Designing a nanobody against Cas2

How can one binder satisfy a helix, an acidic loop and neighboring strands at once? This site on the CRISPR-associated endoribonuclease Cas2 from Cytophagales mixes charged side chains, greasy patches and backbone groups, and any polar group that a binder buries needs a partner to replace the water it loses. The structures and binding effects described here are inferred by computation, not observed in experiments.

Target sequence: MPYFIAVYDVNQKRVGKMLKLFRRYLTWIQNSVFEGELTEAQYQRLRHEANMLMEEGDGVVIYRMREERYHERHVLGVDKGKPQRFL

Starting nanobody: QVQLVESGGGLVQAGGSLRLSCAASGSTSIFDFMGWYRQAPGKQREVVATSDEDGVPYYADSVKGRFTISRDNDKNTVDLQMNNLKPEDTADYYCRAMRQISPLSNSIYWGQGTQVTVSS

Co-folded model of the target and the binder:
């Protein structure tokens, strides 16, 4: 099952709604960073729902990886959980 | 400089069909999302259908099975085929396009709208 990392930067007026949206699909890591496994259907639904909430100047980036394993995960500092944050 | 122009609205009898088209000008790149929203008098604007750059659609529950969204990335257009129209589909229909400018920034564009009226 593919693994995803999502990051968004949205106006404070929309932060609450965007947070609620992403928490339905992914695990909240910190700030506006999320990760976890999604089916293809969940991924497409998340993309469309995020697009529907976005306004001018907002940004959402979703990285898709083939598995939960990471060949290039690098943690600097305290490892607080799994999966770990990376970009 | 990007402009979205809708066409295809009009008056139609219940059970009829219309095809809306939205053409984007002023851009050489395709949009990450294009879609249709509508606003009936006294109501908030709502999503009708959206399409990503690969043509993967999303439909509001109220229109599933009746409406079909399609894109032509070469012409930079998005169309909405509306079948089996009902009086509750009466609204102003707006084209919306989104393009990611950078990893964490986007541009959103709206058309001026086209009126659809479905009479009983």
């Amino acid at each position: 099952m593919p693994y995803f990392i999502a990051v968004y930067d949205v106006n404070q007026k929309r932060v609450g709604k965007m947070l609620k949206l992403f928490r339905r699909y992914l695990t909240w890591i910190q700030n506006s960073v999320f990760e976890g496994e999604l089916t293809e259907a969940q991924y497409q639904r998340l993309r469309h729902e995020a697009n529907m909430l976005m306004e001018e100047g907002d940004g959402v980036v979703i990285y898709r990886m083939r598995e939960e394993r990471y060949h290039e995960r690098h943690v600097l500092g305290v490892d607080k959980g799994k999966p770990q944050r990376f970009l | 400089q990007v402009q979205l122009v809708e066409s295809g609205g009009g008056l139609v009898q219940a059970g009829g069909s219309l095809r809306l088209s939205c053409a984007a000008s002023g851009s050489t790149s395709i949009f990450d999302f294009m879609g249709w929203y509508r606003q009936a008098p006294g109501k908030q604007r709502e999503v009708v259908a959206t399409s990503d750059e690969d043509g993967v659609p999303y439909y509001a529950d109220s229109v599933k099975g009746r409406f079909t969204i399609s894109r032509d990335n070469d012409k930079n257009t998005v169309d909405l085929q509306m079948n089996n129209l009902k009086p509750e589909d009466t609204a102003d229909y707006y084209c919306r396009a989104m393009r990611q400018i950078s990893p964490l920034s986007n541009s959103i564009y709206w058309g001026q709208g086209t009126q659809v009226t479905v009479s009983s």

Numbering runs sequentially along each chain, without an antibody numbering scheme. At the start, the nanobody's CDR1 and CDR2 loops face the target helix bearing Gln44, Arg47, His48, Asn51 and Met52. CDR3 reaches along the target loop from Met54 to Glu56 and onto the strands. Every mutation is in the nanobody, and each trial is compared with the parent, the best design so far.

What happens to binding if we go with arginine in place of Thr50? Result: predicted binding gets much weaker, so the parent stays. In CDR2, Thr50 hydrogen-bonds to the target's His48, whereas the arginine variant has no reliable docked structure. A long, positive side chain may simply not fit this close to the helix.

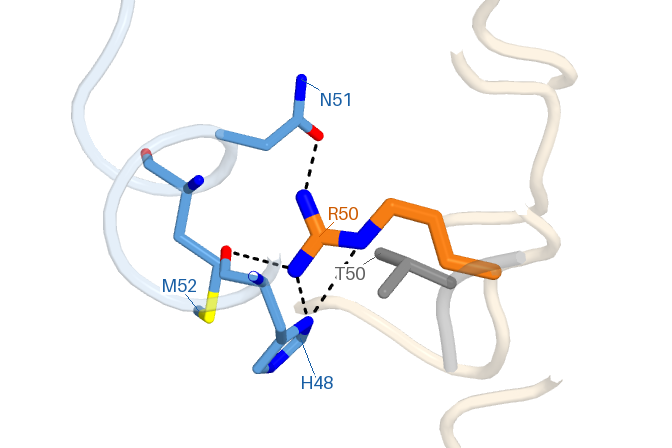
Arginine in place of Thr50 near target His48, Asn51 and Met52, with the old side chain gray, the new one orange and the target's residues blue. In every panel, a dashed line is a polar contact in that particular model; the text follows the consensus of the predictions, so the two can differ.

Are valine in place of Tyr58 and aspartate in place of Gln100 deleterious to binding? Result: yes, strongly so in the prediction, and both are dropped. The CDR2 ring of Tyr58 rests on the target's His48 and Met52, while Gln100 in CDR3 only grazes target Val60 and Val61. The variant cannot be placed with confidence. Losing the ring is a plausible cause, but the new charge could also contribute.

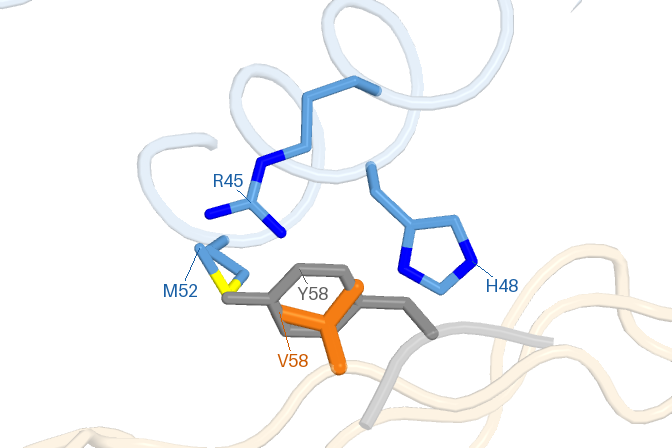
Valine in place of Tyr58, with target Arg45, His48 and Met52.

What's the binding verdict on phenylalanine in place of Pro57, threonine in place of Tyr58, leucine in place of Met98 and glutamate in place of Pro103? Result: unfavorable, with far weaker predicted binding, so the parent stands. Both prolines lie at the fringe of the interface, and Met98 in CDR3 leans on the target's Met54. No dependable complex emerges. The ring at 58 is gone again, though removing two prolines may also loosen the loops.

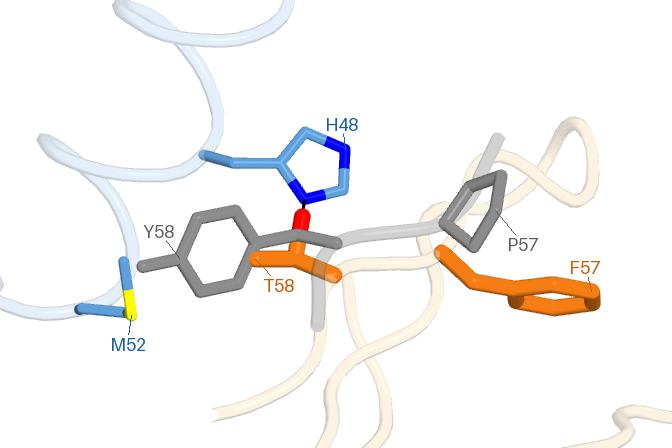
Threonine in place of Tyr58 and phenylalanine in place of Pro57, with target His48 and Met52.

What happens with serine in place of Thr50, asparagine in place of Asp52, isoleucine in place of Val56 and arginine in place of Ser105? Result: predicted binding improves, and all four enter the parent. In CDR2, Ser50 gives up the hydrogen bond to target His48, and Asn52 trades a salt bridge with target Arg47 for a hydrogen bond to Gln44. Ile56 keeps valine's packing on Gln44 and backbone bond to His48.

In CDR3, Arg105 makes only slight contact, but Pro103 now packs against target Val61 and Leu104 adds target Gly59 and Val60. A snugger CDR3 may explain the gain, although no single mutation can be credited.

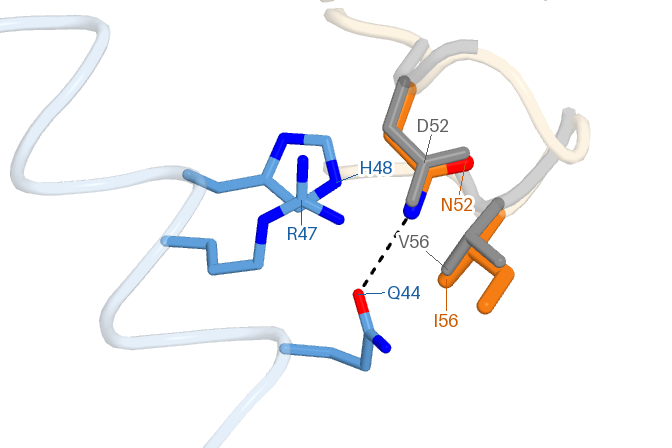
Asparagine in place of Asp52 and isoleucine in place of Val56, with target Gln44, Arg47 and His48.

Is it deleterious to put alanine in place of Phe33, leucine in place of Pro103, methionine in place of Leu104 and proline in place of Ser107? Result: yes, binding is predicted to suffer badly, and none is kept. Phe33 in CDR1 covers the target's Arg47, His48 and Asn51, and Leu104 nestles against target Val7 to Asp9 and Gly59 to Val61. The variant has no trustworthy pose, perhaps because two broad contacts change together, though either proline change could also reshape CDR3.

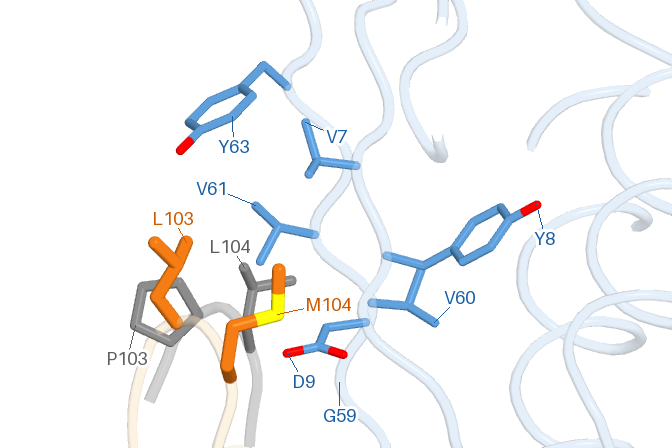
Methionine in place of Leu104 and leucine in place of Pro103, with target Val7 to Asp9, Gly59 to Val61 and Tyr63.

What's the verdict on asparagine in place of Phe33, serine in place of Ile56, asparagine in place of Arg96 and isoleucine in place of Met98? Result: much weaker computed binding, leaving the parent unchanged. Arg96 reaches from CDR3 to hydrogen-bond with the backbone of target Asn51 and Met54, a span that asparagine probably cannot cover. The mutations at 33 and 56 also remove nonpolar surface facing the helix. With no convincing complex, these effects cannot be separated.

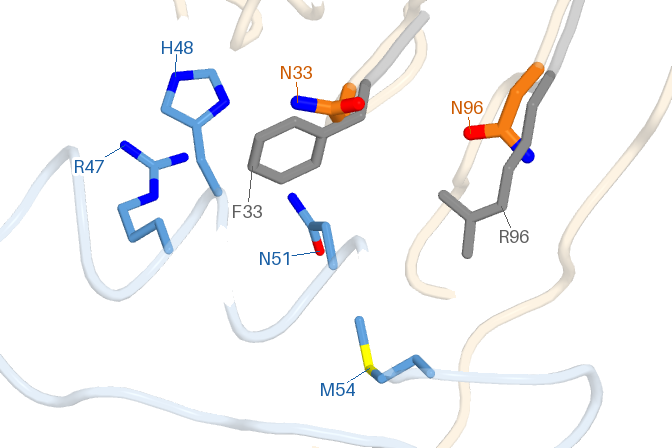
Asparagines in place of Phe33 and Arg96, with target Arg47, His48, Asn51 and Met54.

What happens if we go with tyrosine in place of Phe33, histidine in place of Met98, methionine in place of Pro103 and histidine in place of Arg105? Result: predicted binding falls sharply, and the set is discarded. The variant's position on the target is uncertain. Tyrosine keeps the ring that faces the helix, but its hydroxyl may lack room, or the trouble may lie in CDR3, where a rigid histidine replaces the flexible methionine beside target Met54.

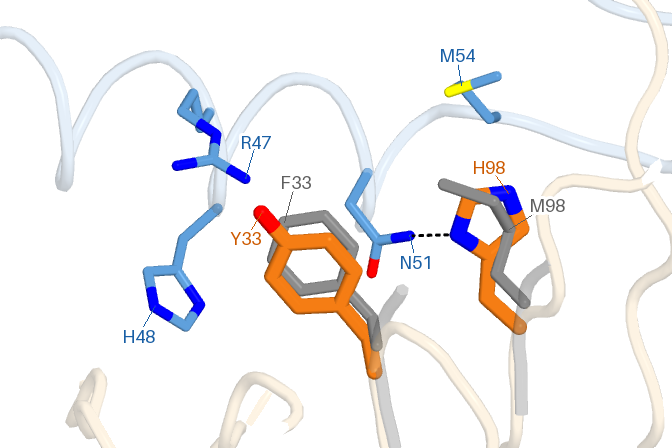
Tyrosine in place of Phe33 and histidine in place of Met98, with target Arg47, His48, Asn51 and Met54.

Are isoleucine in place of Phe33 and threonine in place of Leu104 deleterious? Result: yes, severely so by prediction, and the parent is retained. No reliable binding arrangement is found. Isoleucine lacks the flat face that phenylalanine offers the target helix, and threonine is shorter and more polar than the leucine lying on the target strands. Either loss could be responsible.

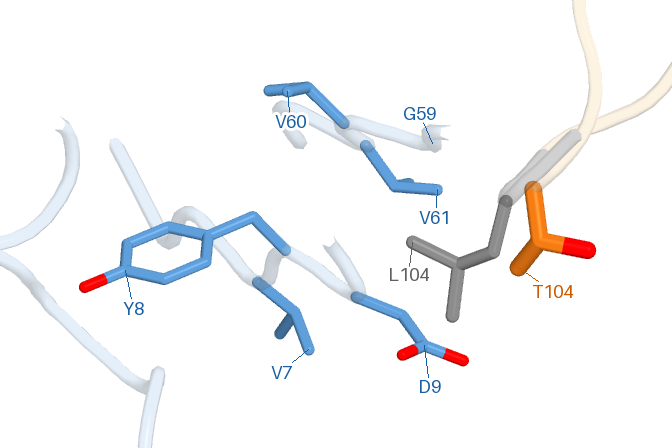
Threonine in place of Leu104, with target Val7 to Asp9 and Gly59 to Val61.

What's the verdict on lysine in place of Ser50 and methionine in place of Glu53? Result: unfavorable, with a large predicted loss, so neither is kept. Glu53 in CDR2 supplies the parent's remaining salt bridge to target Arg47, which methionine cannot form. Lysine, like arginine earlier, puts a long positive chain beside target His48. Both could help explain why this variant fails to dock convincingly.

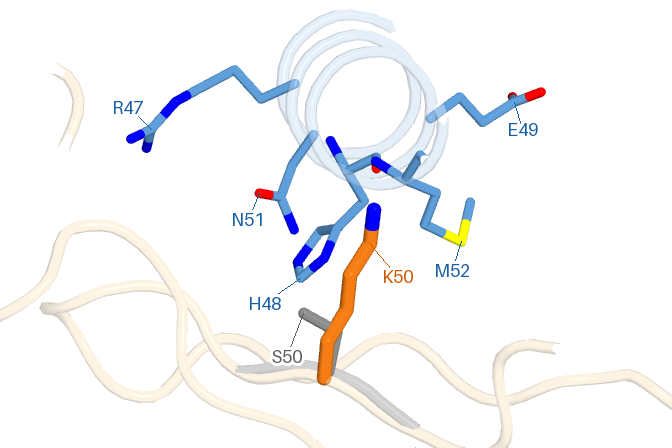
Lysine in place of Ser50, laid onto the earlier design's pose, with target Arg47, His48, Glu49, Asn51 and Met52.

What happens with aspartate in place of Ser50 and leucine in place of Asn106? Result: predicted binding gets weaker, and the parent stays. Asp50 gains hydrogen bonds to target His48 and Asn51. Leu106 in CDR3 keeps the backbone pairing with target Asp58 and packs against it and Met54, but loses asparagine's additional hydrogen bond. Pro103 and Leu104 also lose contact with target Val61 and Gly59, respectively. The new bonds may not repay a looser CDR3 and the cost of stripping water from aspartate.

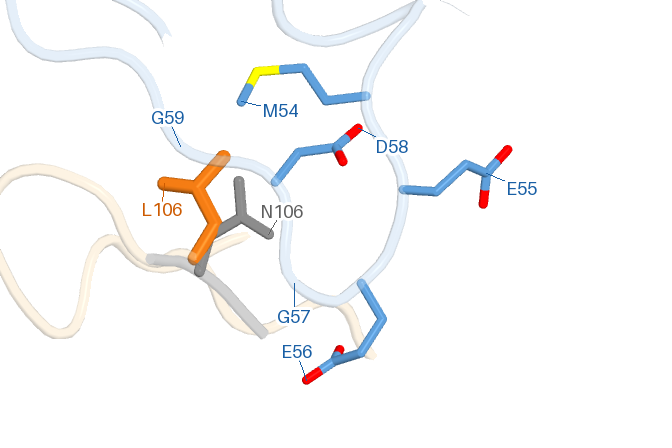
Leucine in place of Asn106, with target Met54 through Gly59.

Is it deleterious to use threonine in place of Ser50, aspartate in place of Asn52, arginine in place of Gln100 and valine in place of Ile108? Result: no, it is about neutral in the prediction, and the parent carries on. The two reversions restore the hydrogen bond to target His48 and the salt bridge to Arg47, giving up the bond to Gln44. Arg100 loses glutamine's bond to the backbone of target Val60, while Val108 in CDR3 retains the backbone bond to target Glu56. Some packing on target Val61 and Met54 also goes, so gains and losses may cancel.

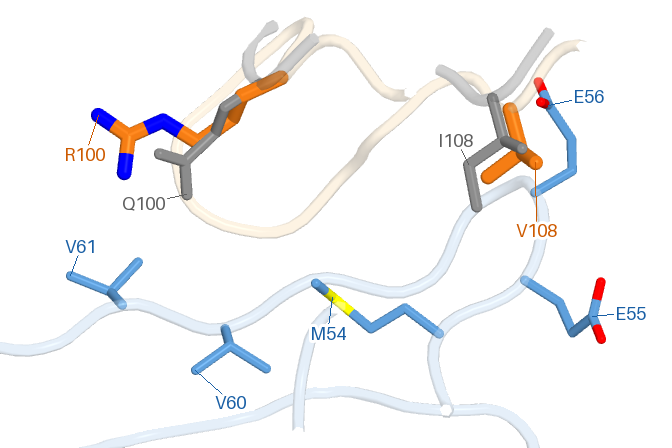
Valine in place of Ile108 and arginine in place of Gln100, with target Met54 to Glu56, Val60 and Val61.

What's the verdict on threonine in place of Met98? Result: favorable, with stronger predicted binding, and Thr98 joins the parent. Methionine's packing on target Met54 gives way to a hydrogen bond with target Asn51. Arg96 releases the Asn51 side chain but keeps its bonds to the target backbone, and Ile108 gains packing on target Glu56, although Pro103 eases off Val61. This lone mutation earns the credit, probably because a compact hydroxyl-bearing side chain suits the asparagine's amide.

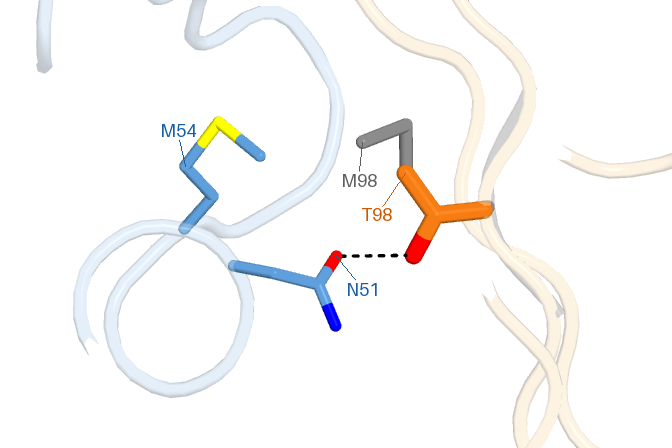
Threonine in place of Met98, with target Asn51 and Met54.

What happens if we go with leucine in place of Pro103 and serine in place of Asn106? Result: predicted binding improves, and both are carried forward. Leu103 packs on target Val61, which proline only brushes in the parent. Ser106 gives up packing on target Met54 and one hydrogen bond, but preserves the backbone pairing with target Gly57 and Asp58. The new hydrophobic contact, the smaller side chain or both may help. Leu103 also appeared in an earlier losing set, which shows how companions can obscure a mutation's worth.

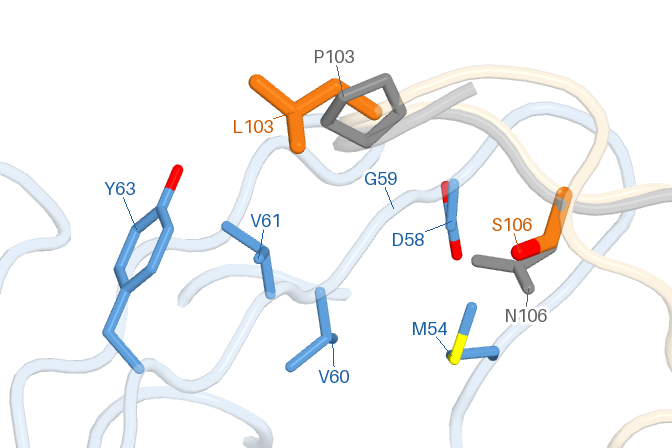
Serine in place of Asn106 and leucine in place of Pro103, with target Met54, Asp58 to Val61 and Tyr63.

Are methionine in place of Phe33 and glycine in place of Tyr58 deleterious? Result: yes, predicted binding is far weaker, and both are rejected. Met33 still touches target His48 and Asn51 but loses Arg47. Gly58 loses target Met52 and scarcely reaches His48. Ser50 picks up a hydrogen bond to His48, which apparently cannot make up for two missing rings.

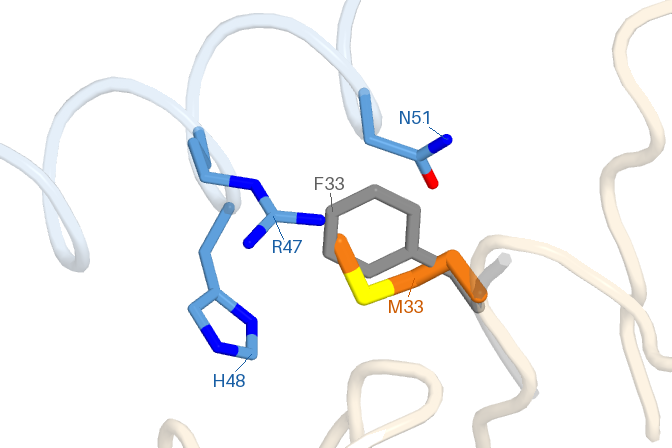
Methionine in place of Phe33, with target Arg47, His48 and Asn51.

What's the verdict on phenylalanine in place of Tyr58? Result: indifferent, with no real change in predicted binding, so tyrosine stays. Phenylalanine covers target His48 and Met52 just as tyrosine does. This suggests that the ring does the work and the hydroxyl is dispensable.

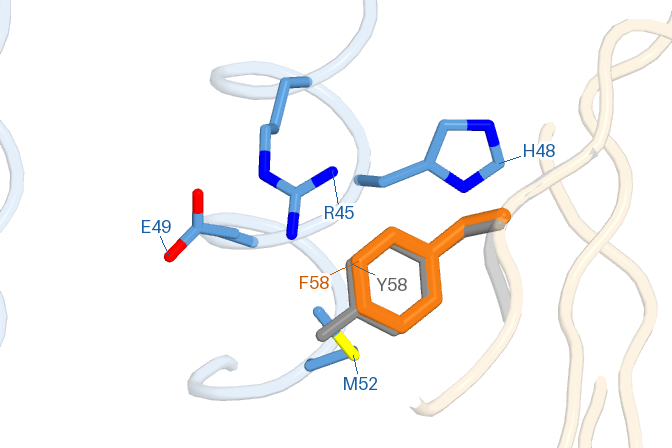
Phenylalanine in place of Tyr58, with target Arg45, His48, Glu49 and Met52.

What happens with threonine in place of Ser50, aspartate in place of Asn52, proline in place of Leu103 and threonine in place of Ser106? Result: predicted binding gets weaker, and the parent holds. The bonds to target His48 and Arg47 return at the expense of the one to Gln44, and Thr106 adds packing on target Met54. However, Pro103 loses the close contact with target Val61, and Ser107 loses a hydrogen bond to target Glu56. The same CDR2 reversions were part of a neutral set earlier, so the CDR3 mutations are the likelier cause.

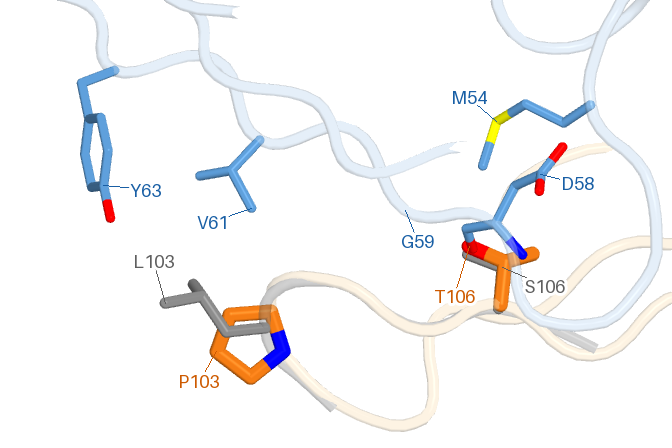
Threonine in place of Ser106 and proline in place of Leu103, with target Met54, Asp58, Gly59, Val61 and Tyr63.

The best design overall carries Ser50, Asn52, Ile56, Thr98, Leu103, Arg105 and Ser106. It is predicted to bind far better than the starting nanobody, and its interface is modelled with confidence.

Final nanobody: QVQLVESGGGLVQAGGSLRLSCAASGSTSIFDFMGWYRQAPGKQREVVASSNEDGIPYYADSVKGRFTISRDNDKNTVDLQMNNLKPEDTADYYCRATRQISLLRSSIYWGQGTQVTVSS

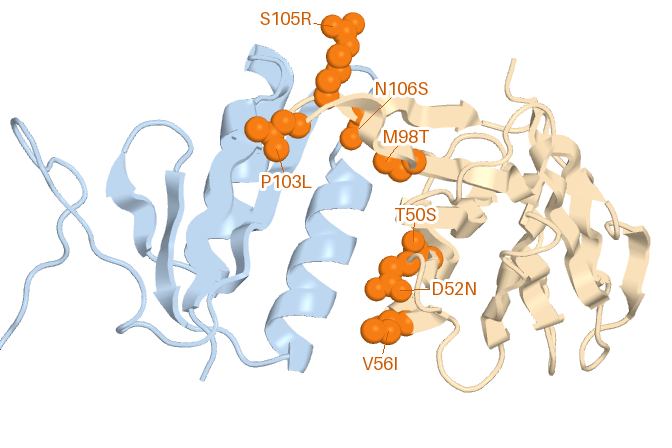
The whole final complex, with the target pale blue, the binder pale orange and side chains that differ from the start shown as orange spheres.

So what does this target want? Along its helix, the predictions favor aromatic rings on the binder: phenylalanine at 33 over Arg47, His48 and Asn51, and tyrosine or phenylalanine at 58 over His48 and Met52. Around them, the favored binder has a small neutral residue at 50, Glu53 paired with target Arg47, Ile56 against target Gln44, Arg96 reaching the target backbone and Thr98 bonding to target Asn51. Position 52 appears to accept asparagine or aspartate.

Along the target's strands and loop, the predictions favor leucines at binder positions 103 and 104, a small serine at 106 with its backbone paired to target Gly57 and Asp58, and Ser107 and Ile108 holding target Glu56. They disfavor a charge at 50, especially a long positive one, and designs that give up either ring or Leu104, although most of that evidence comes from combined mutations. Extra hydrogen bonds alone do not ensure better predicted binding when packing is lost elsewhere.